An exposed stretch of β-strand poses a mixed chemical problem: a partner must satisfy its backbone hydrogen-bonding groups while accommodating the aromatic, polar and charged side chains around it. The site on UPF0386 protein MXAN_1729 from Myxococcus xanthus was of this kind, and its partner was a 93-residue minibinder. All structures and outcomes here were computed predictions, unchecked by experiment.

Target sequence: MNVSRKELRVLNVLAQGGRILKHKDENGRLTHVACVTPEGWQLSLCTLEVFQQLKRRKLISSVKGGPYLITRLGLQALCGSSKTR

Starting binder: DRRRRKIIEFVNRIFAAFPEDDPDMQARVELAAGDDVTIRIRVAAEYADRLRRAVSNQGEVRVEPLGDGRVQVTFRADVNGPNFKLTDADAQQ

The predicted pose of the binder on its target:
């Protein structure tokens, strides 16, 4: 599985307690996402493109429209591709 | 709500002004007195001047070295001001 460095950085943040939040416009269209560390820092590298790749590969998921969190497959990709922080 | 959306849009607008050159760029927003917030942005030192200019309309901008060739840019902004949007700092709480 080819996981980019940006994707690994996002997965590592999620594994440590971070989350990804969605931002939609007034028409309900997804316009931005925010990957936030447990300490409250929003990361620039988590673009909408990065988020969509992680979601497409099922490395992250959400429950009932809540924040996105790392899945078991995401944890496996993190451990198999590079060291975990 | 509208406040959180303003925060997200503002931070994302800042990030979009700096292309993929600094993948470690990050931002944090802290509540201050009244409707003011303190915004801190960590960025590679080579982008500090460009960032300072991009947010100079908010008022005084402080740039502090962090070591490792990175700086922290700090400024205050008025959430209800005509030119302000904030990061979603409350989304984790």

At the start, the binder's first helix lay against target H23, H32 and Q42 through S44. Binder M25 and A27 paired backbone to backbone with target S44 and Q42, while binder Q26, R28, R40 and R42 gathered around target W41.

The first candidate changed A to T at position 16, and its modelled complex was about as tight as the starting one. Neither side chain at this helix position held a steady contact with the target. Hydrogen bonds shifted elsewhere with no evident net benefit, and the starting design remained the running best.

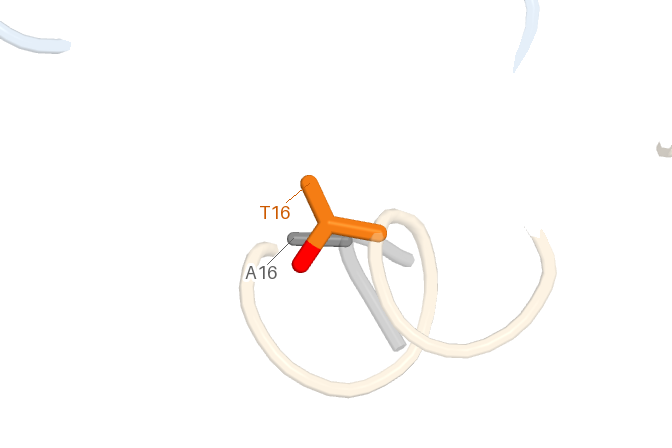
A to T at position 16, with no target residue near enough to draw; close-ups show old side chains in gray, new ones in orange and target residues in blue. Only one of the repeated predictions is pictured each time, with dashes for its possible hydrogen bonds; only those that persist from model to model count as bonds in the text.

By the model's reckoning, the candidate with D to E at position 24 was about as good a binder as the running best. Both acids formed a salt bridge from this loop to target R9, suggesting that the pairing tolerated extra length. The edit was not kept.

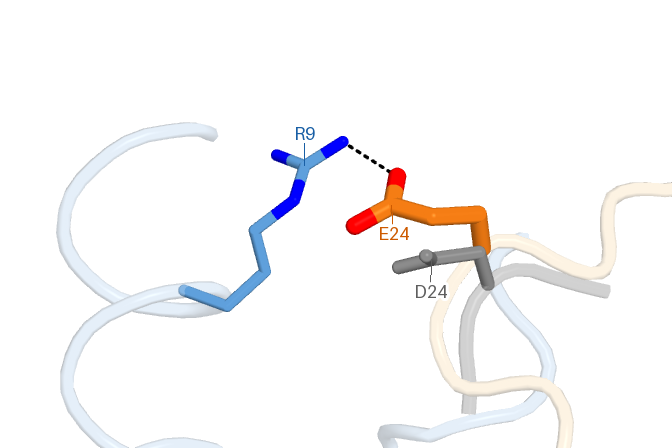
D to E at position 24, with target R9.

Under V to T at position 11, M to N at position 25 and R to W at position 28, predicted binding was worse. Binder V11 had rested on target Q42, M25 on S44, and R28 on W41 while hydrogen bonding to the E39 backbone. The candidate could not be placed reliably, leaving the cause unresolved, and it was dropped.

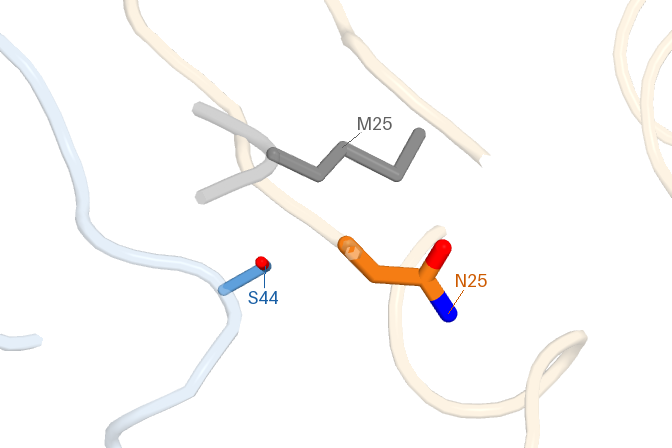
M to N at position 25, with target S44.

Next came I to S at position 8, M to L at position 25 and Q to E at position 26. Relative to the running best, predicted affinity was raised. In the helix, S8 retained the packing of I8 against target H23 and added hydrogen bonds to H23 and H32. In the first strand, E26 still lay on target W41 and L43 and gained a salt bridge to R9, while loop residue L25 preserved the backbone pairing with target S44. A hydroxyl beside histidines and an acid beside arginine both plausibly helped, though neither was tested alone. This became the running best.

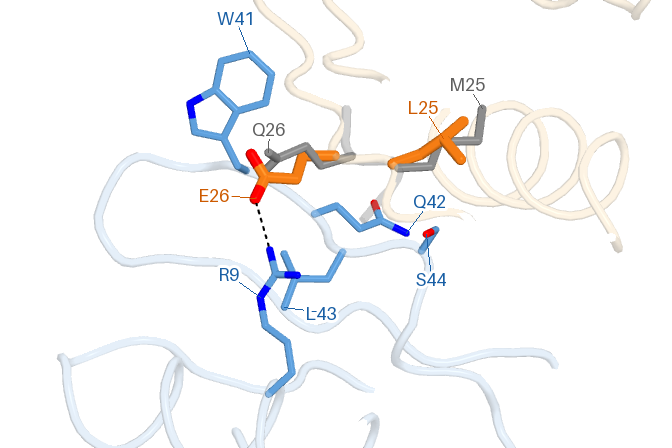
M to L at position 25 and Q to E at position 26, with target R9 and W41 through S44.

Changing R to M at position 42 was predicted to be a large setback. This arginine on the binder's second strand had lain against target W41, and without it no dependable pose emerged. A guanidinium group can stack favorably on an indole ring, which methionine may have failed to replace in these surroundings. Arginine stayed.

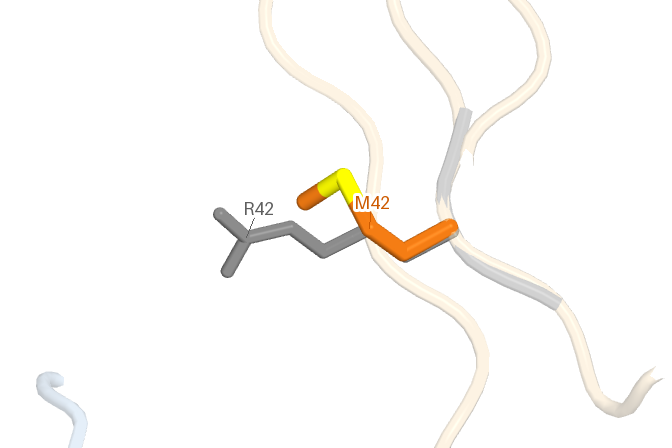
R to M at position 42, with the old binder laid onto the new pose and no target residue near enough to draw.

With R to H at position 40, computed affinity stayed about where it was. Histidine met target W41 from the second strand just as arginine had, so a smaller flat group appeared sufficient here. The running best was unchanged.

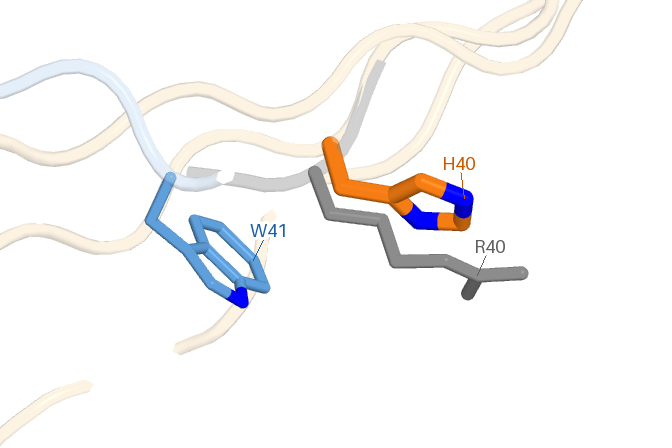
R to H at position 40, with target W41.

The complex with the binder bearing F to N at position 15, D to S at position 24 and E to K at position 26 was predicted to be far looser than with the running best. Binder F15 had covered target Q42, L43 and S44, and both acids had paired with target R9. The new arrangement was uncertain, but losing the ring and the acids while putting lysine near arginine offered plausible reasons. None was kept.

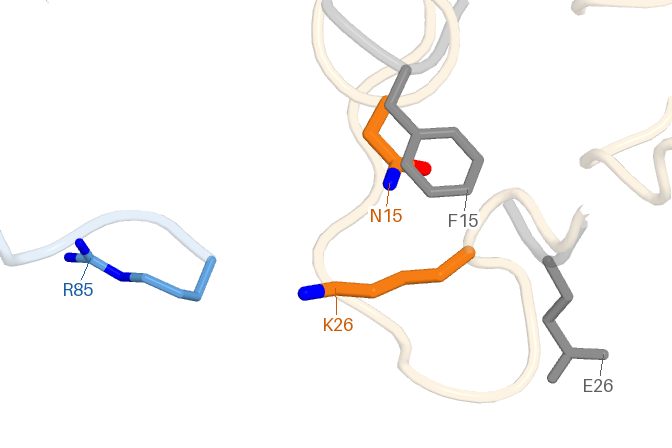
E to K at position 26 and F to N at position 15, with target R85 and the old binder laid onto the new pose.

The candidate with S to H at position 8, R to Y at position 42 and Q to M at position 72 was, by the model's reckoning, a far weaker binder. It replaced the hydroxyl facing the target's histidines and an arginine on target W41, which binder Q72 on the fourth strand had only grazed. No trustworthy geometry separated these effects, and it was set aside.

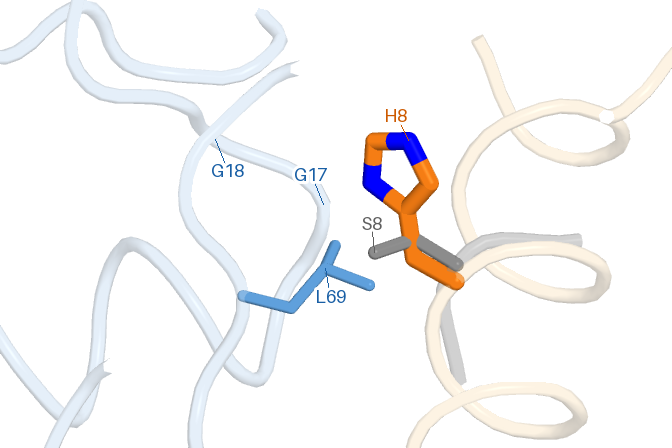
S to H at position 8, with target G17, G18 and L69 and the old binder laid onto the new pose.

Under E to M at position 26, R to F at position 28 and R to L at position 42, predicted binding was essentially unaffected. All three new strand residues lay against target W41, with M26 also on L43 and F28 on G40. Position 26 lost its salt bridge, while elsewhere binder E20 gained one to target K6. A jointly hydrophobic patch may have compensated for the missing charges, so arginine at 42 was not indispensable in every setting. The running best stood.

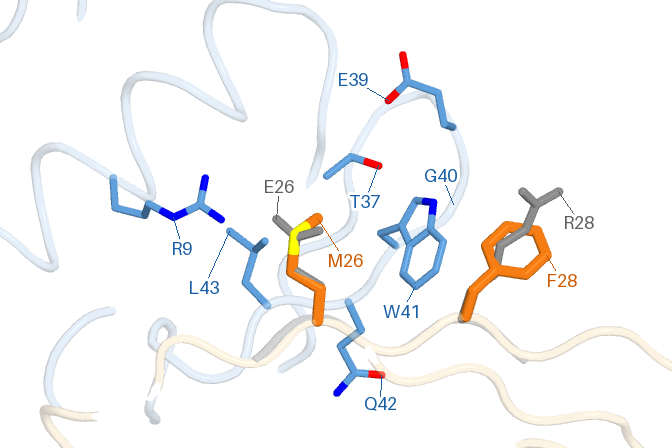
E to M at position 26 and R to F at position 28, with target residues including R9, G40, W41 and L43.

Another candidate combined L to W at position 25, R to W at position 28 and R to L at position 42. Its predicted affinity was greatly lowered, and its placement was unreliable. Binder L25 had paired with target S44, and both arginines had touched target W41. Since leucine at 42 had just been tolerated in other company, the bulky tryptophans or the combination may have been responsible. It was discarded.

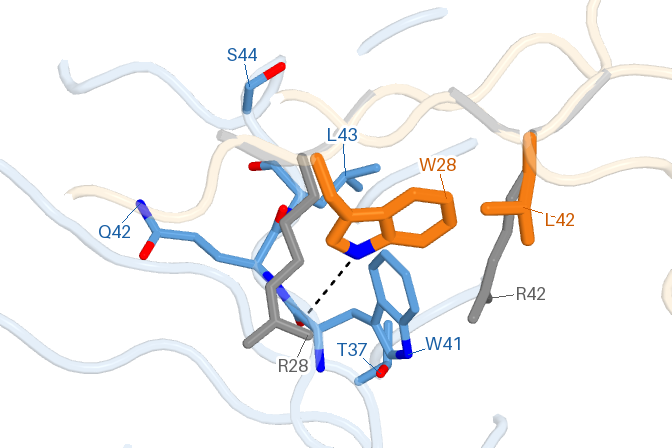
R to W at position 28 and R to L at position 42, with target T37 and W41 through S44 and the old binder laid onto the new pose.

Together, V to Q at position 11, D to P at position 24 and R to Y at position 28 were a large predicted setback. Binder V11 had only brushed target Q42, but D24 had paired with R9 and R28 had lain on W41. Proline removed a charge and may have distorted the loop, although no well-defined complex confirmed this. The edits were dropped.

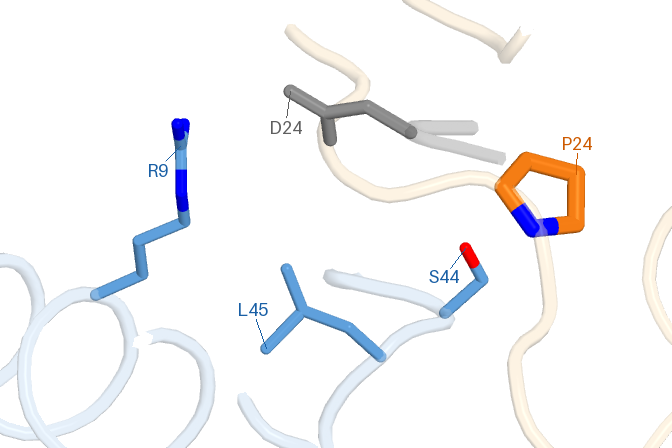
D to P at position 24, with target R9, S44 and L45.

With A to Y at position 27, R to S at position 28 and R to V at position 40, computed affinity fell steeply. Binder A27 had paired its backbone with target Q42, and both arginines had flanked target W41. Added bulk at the pairing or reduced cover for the indole could have accounted for it, but the pose was too uncertain to tell. The running best stood.

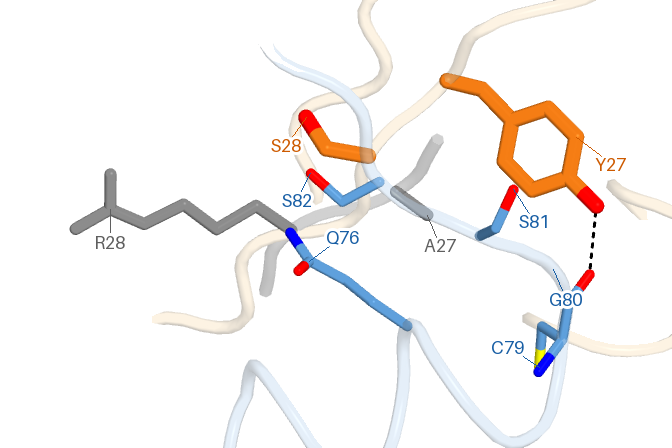
A to Y at position 27 and R to S at position 28, with target Q76 and C79 through S82 and the old binder laid onto the new pose.

The complex with the binder bearing N to Q at position 12, R to H at position 40 and G to A at position 81 was predicted to be tighter than with the running best. Helix residue N12 had scarcely reached target H32, whereas the longer glutamine settled against it. Binder H40 stayed on target W41, and loop position 81 had no lasting contact either way. As histidine alone had been neutral, glutamine's reach was an attractive but unisolated explanation. All three edits were carried forward.

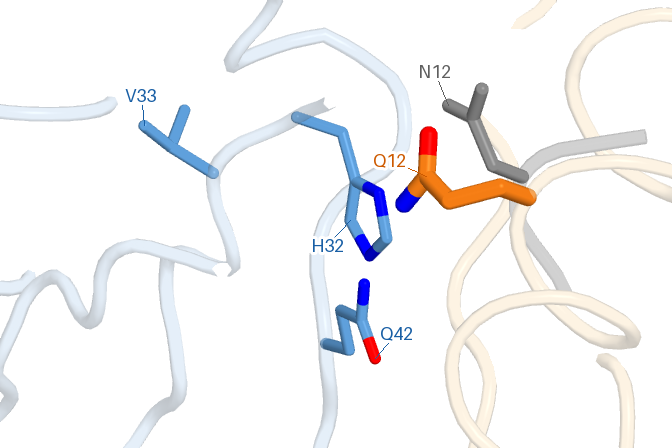
N to Q at position 12, with target H32, V33 and Q42.

By the model's reckoning, the candidate with P to A at position 19, E to P at position 20 and A to P at position 89 bound about as well as the running best. These loop positions had lacked steady contacts, and afterwards only A19 skimmed target S44. New contacts elsewhere, including binder R5 with target K24 and E26, brought no clear benefit. It was not adopted.

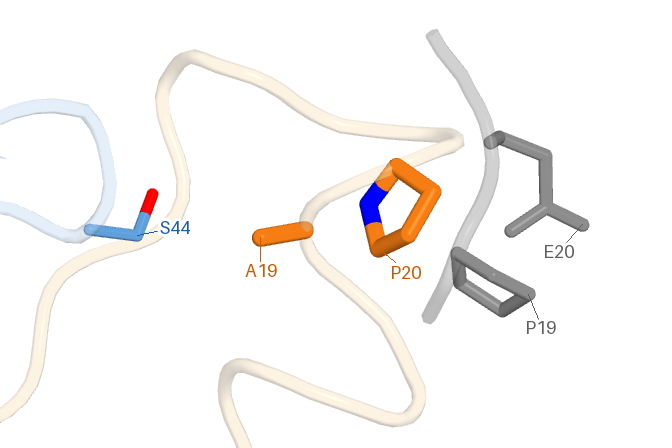
P to A at position 19 and E to P at position 20, with target S44 and the old binder laid onto the new pose.

Under D to N at position 68, predicted binding was slightly better. The edit removed a negative charge from a loop that did not steadily touch the target before or after, so contacts did not explain the gain. This became the running best.

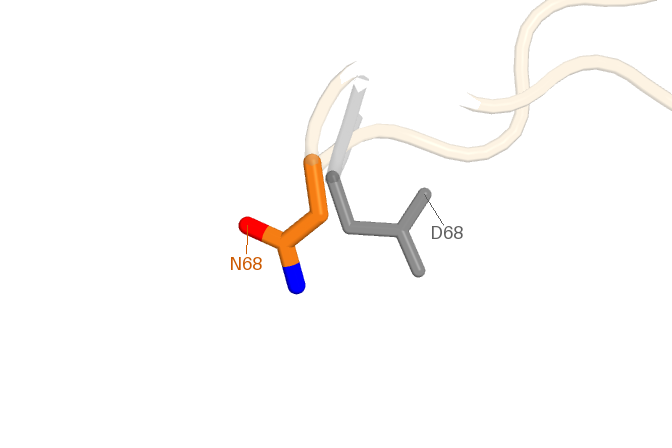
D to N at position 68, with no target residue near enough to draw.

Then came S to L at position 8, K to H at position 85 and D to A at position 90. Relative to the running best, predicted affinity was sharply lowered. Binder L8 still lay against target H23 but could not make serine's hydrogen bond to H32. Neither loop edit involved a steady contact, which pointed toward the lost hydroxyl without proving it. The candidate was rejected.

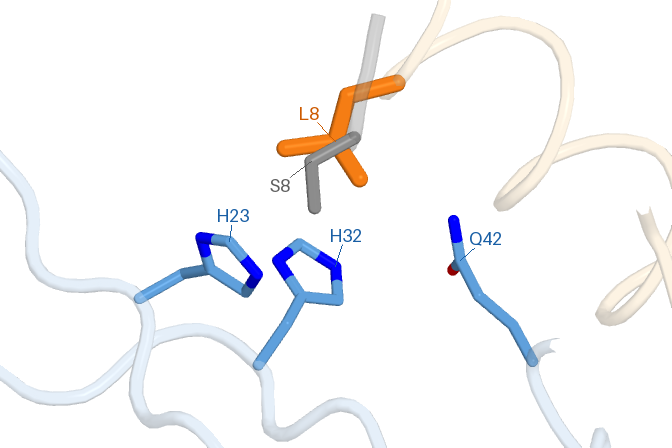
S to L at position 8, with target H23, H32 and Q42.

Combining R to K at position 3, Q to N at position 12 and L to M at position 25 was predicted to be a setback. Helix position 3 stayed off the interface, N12 still met target H32, and M25 kept the backbone pairing with target S44 while trading a further hydrogen bond for packing. Binder R28 also lost its bond to target E39. Two earlier edits had been reversed at once, so neither could take the blame alone, and the running best stood.

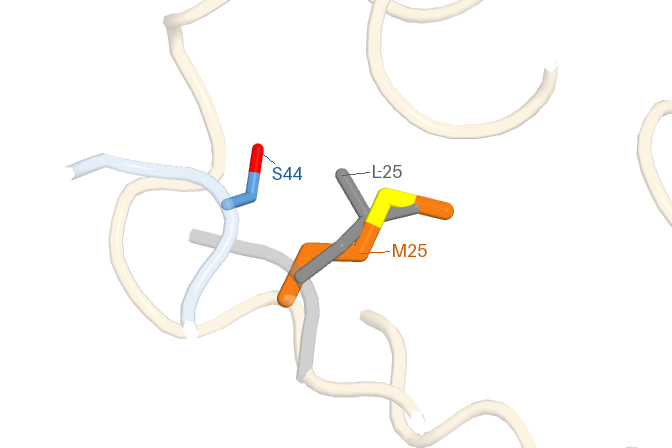
L to M at position 25, with target S44.

With R to K at position 2, F to M at position 15 and R to L at position 42, computed affinity fell a long way. Binder R2 had barely reached target E26, whereas F15 had spanned target Q42 through S44 and R42 had lain on W41. No reliable pose was found. Losing the aromatic ring, or introducing leucine without its earlier hydrophobic partners, may have mattered. The edits were not kept.

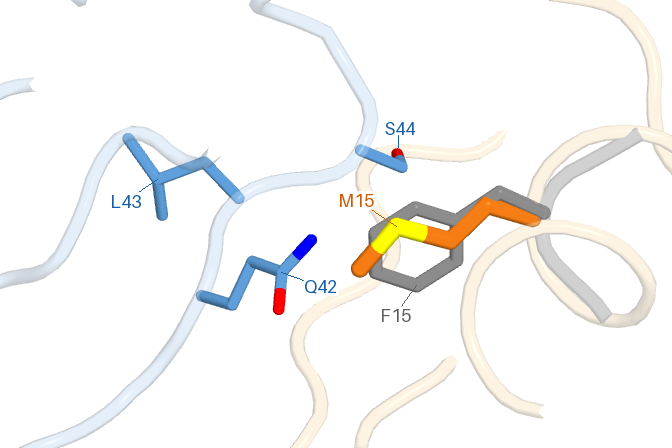
F to M at position 15, with target Q42, L43 and S44.

The overall best was the candidate that added D to N at position 68, carrying S8, Q12, L25, E26, H40 and A81 from earlier edits. It was predicted to bind far better than the start, with moderate confidence in its interface.

Final binder: DRRRRKISEFVQRIFAAFPEDDPDLEARVELAAGDDVTIHIRVAAEYADRLRRAVSNQGEVRVEPLGNGRVQVTFRADVNAPNFKLTDADAQQ

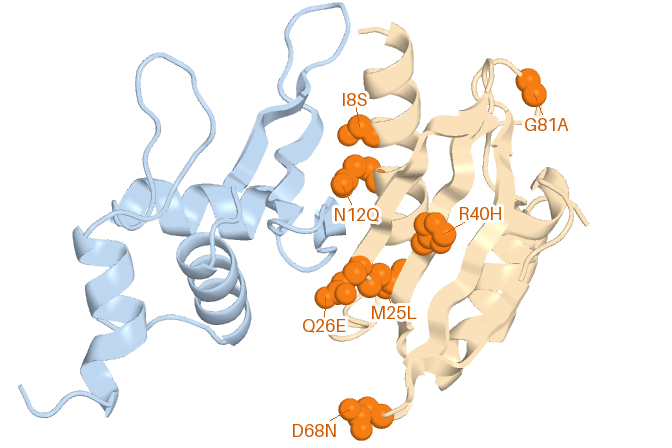
The whole final complex, with the target in pale blue, the binder in pale orange and side chains that differ from the start as orange spheres.

The predictions favored a binder that paired its backbone at positions 25 and 27, held by leucine and alanine, with target S44 and Q42, and laid an aromatic F15 across the same stretch. Facing target H23 and H32, they favored a small hydrogen-bonding serine at 8 and a glutamine at 12. Acids suited the target's arginines: binder D22 paired with R5, and either D or E at 24 with R9. Binder E26 covered target W41 and L43, although its salt bridge was absent from the final model. Around target W41, the preferred set was arginine at 28 and 42 with arginine or histidine at 40, and a joint hydrophobic replacement at 26, 28 and 42 only broke even.

The clearest thing to avoid was methionine alone at 42. More tentatively, because these edits came in groups, the predictions disfavored larger side chains at 8, loss of the ring at 15 or the acid at 24, lysine at 26, and tryptophan or tyrosine where tried at 25, 27 and 28.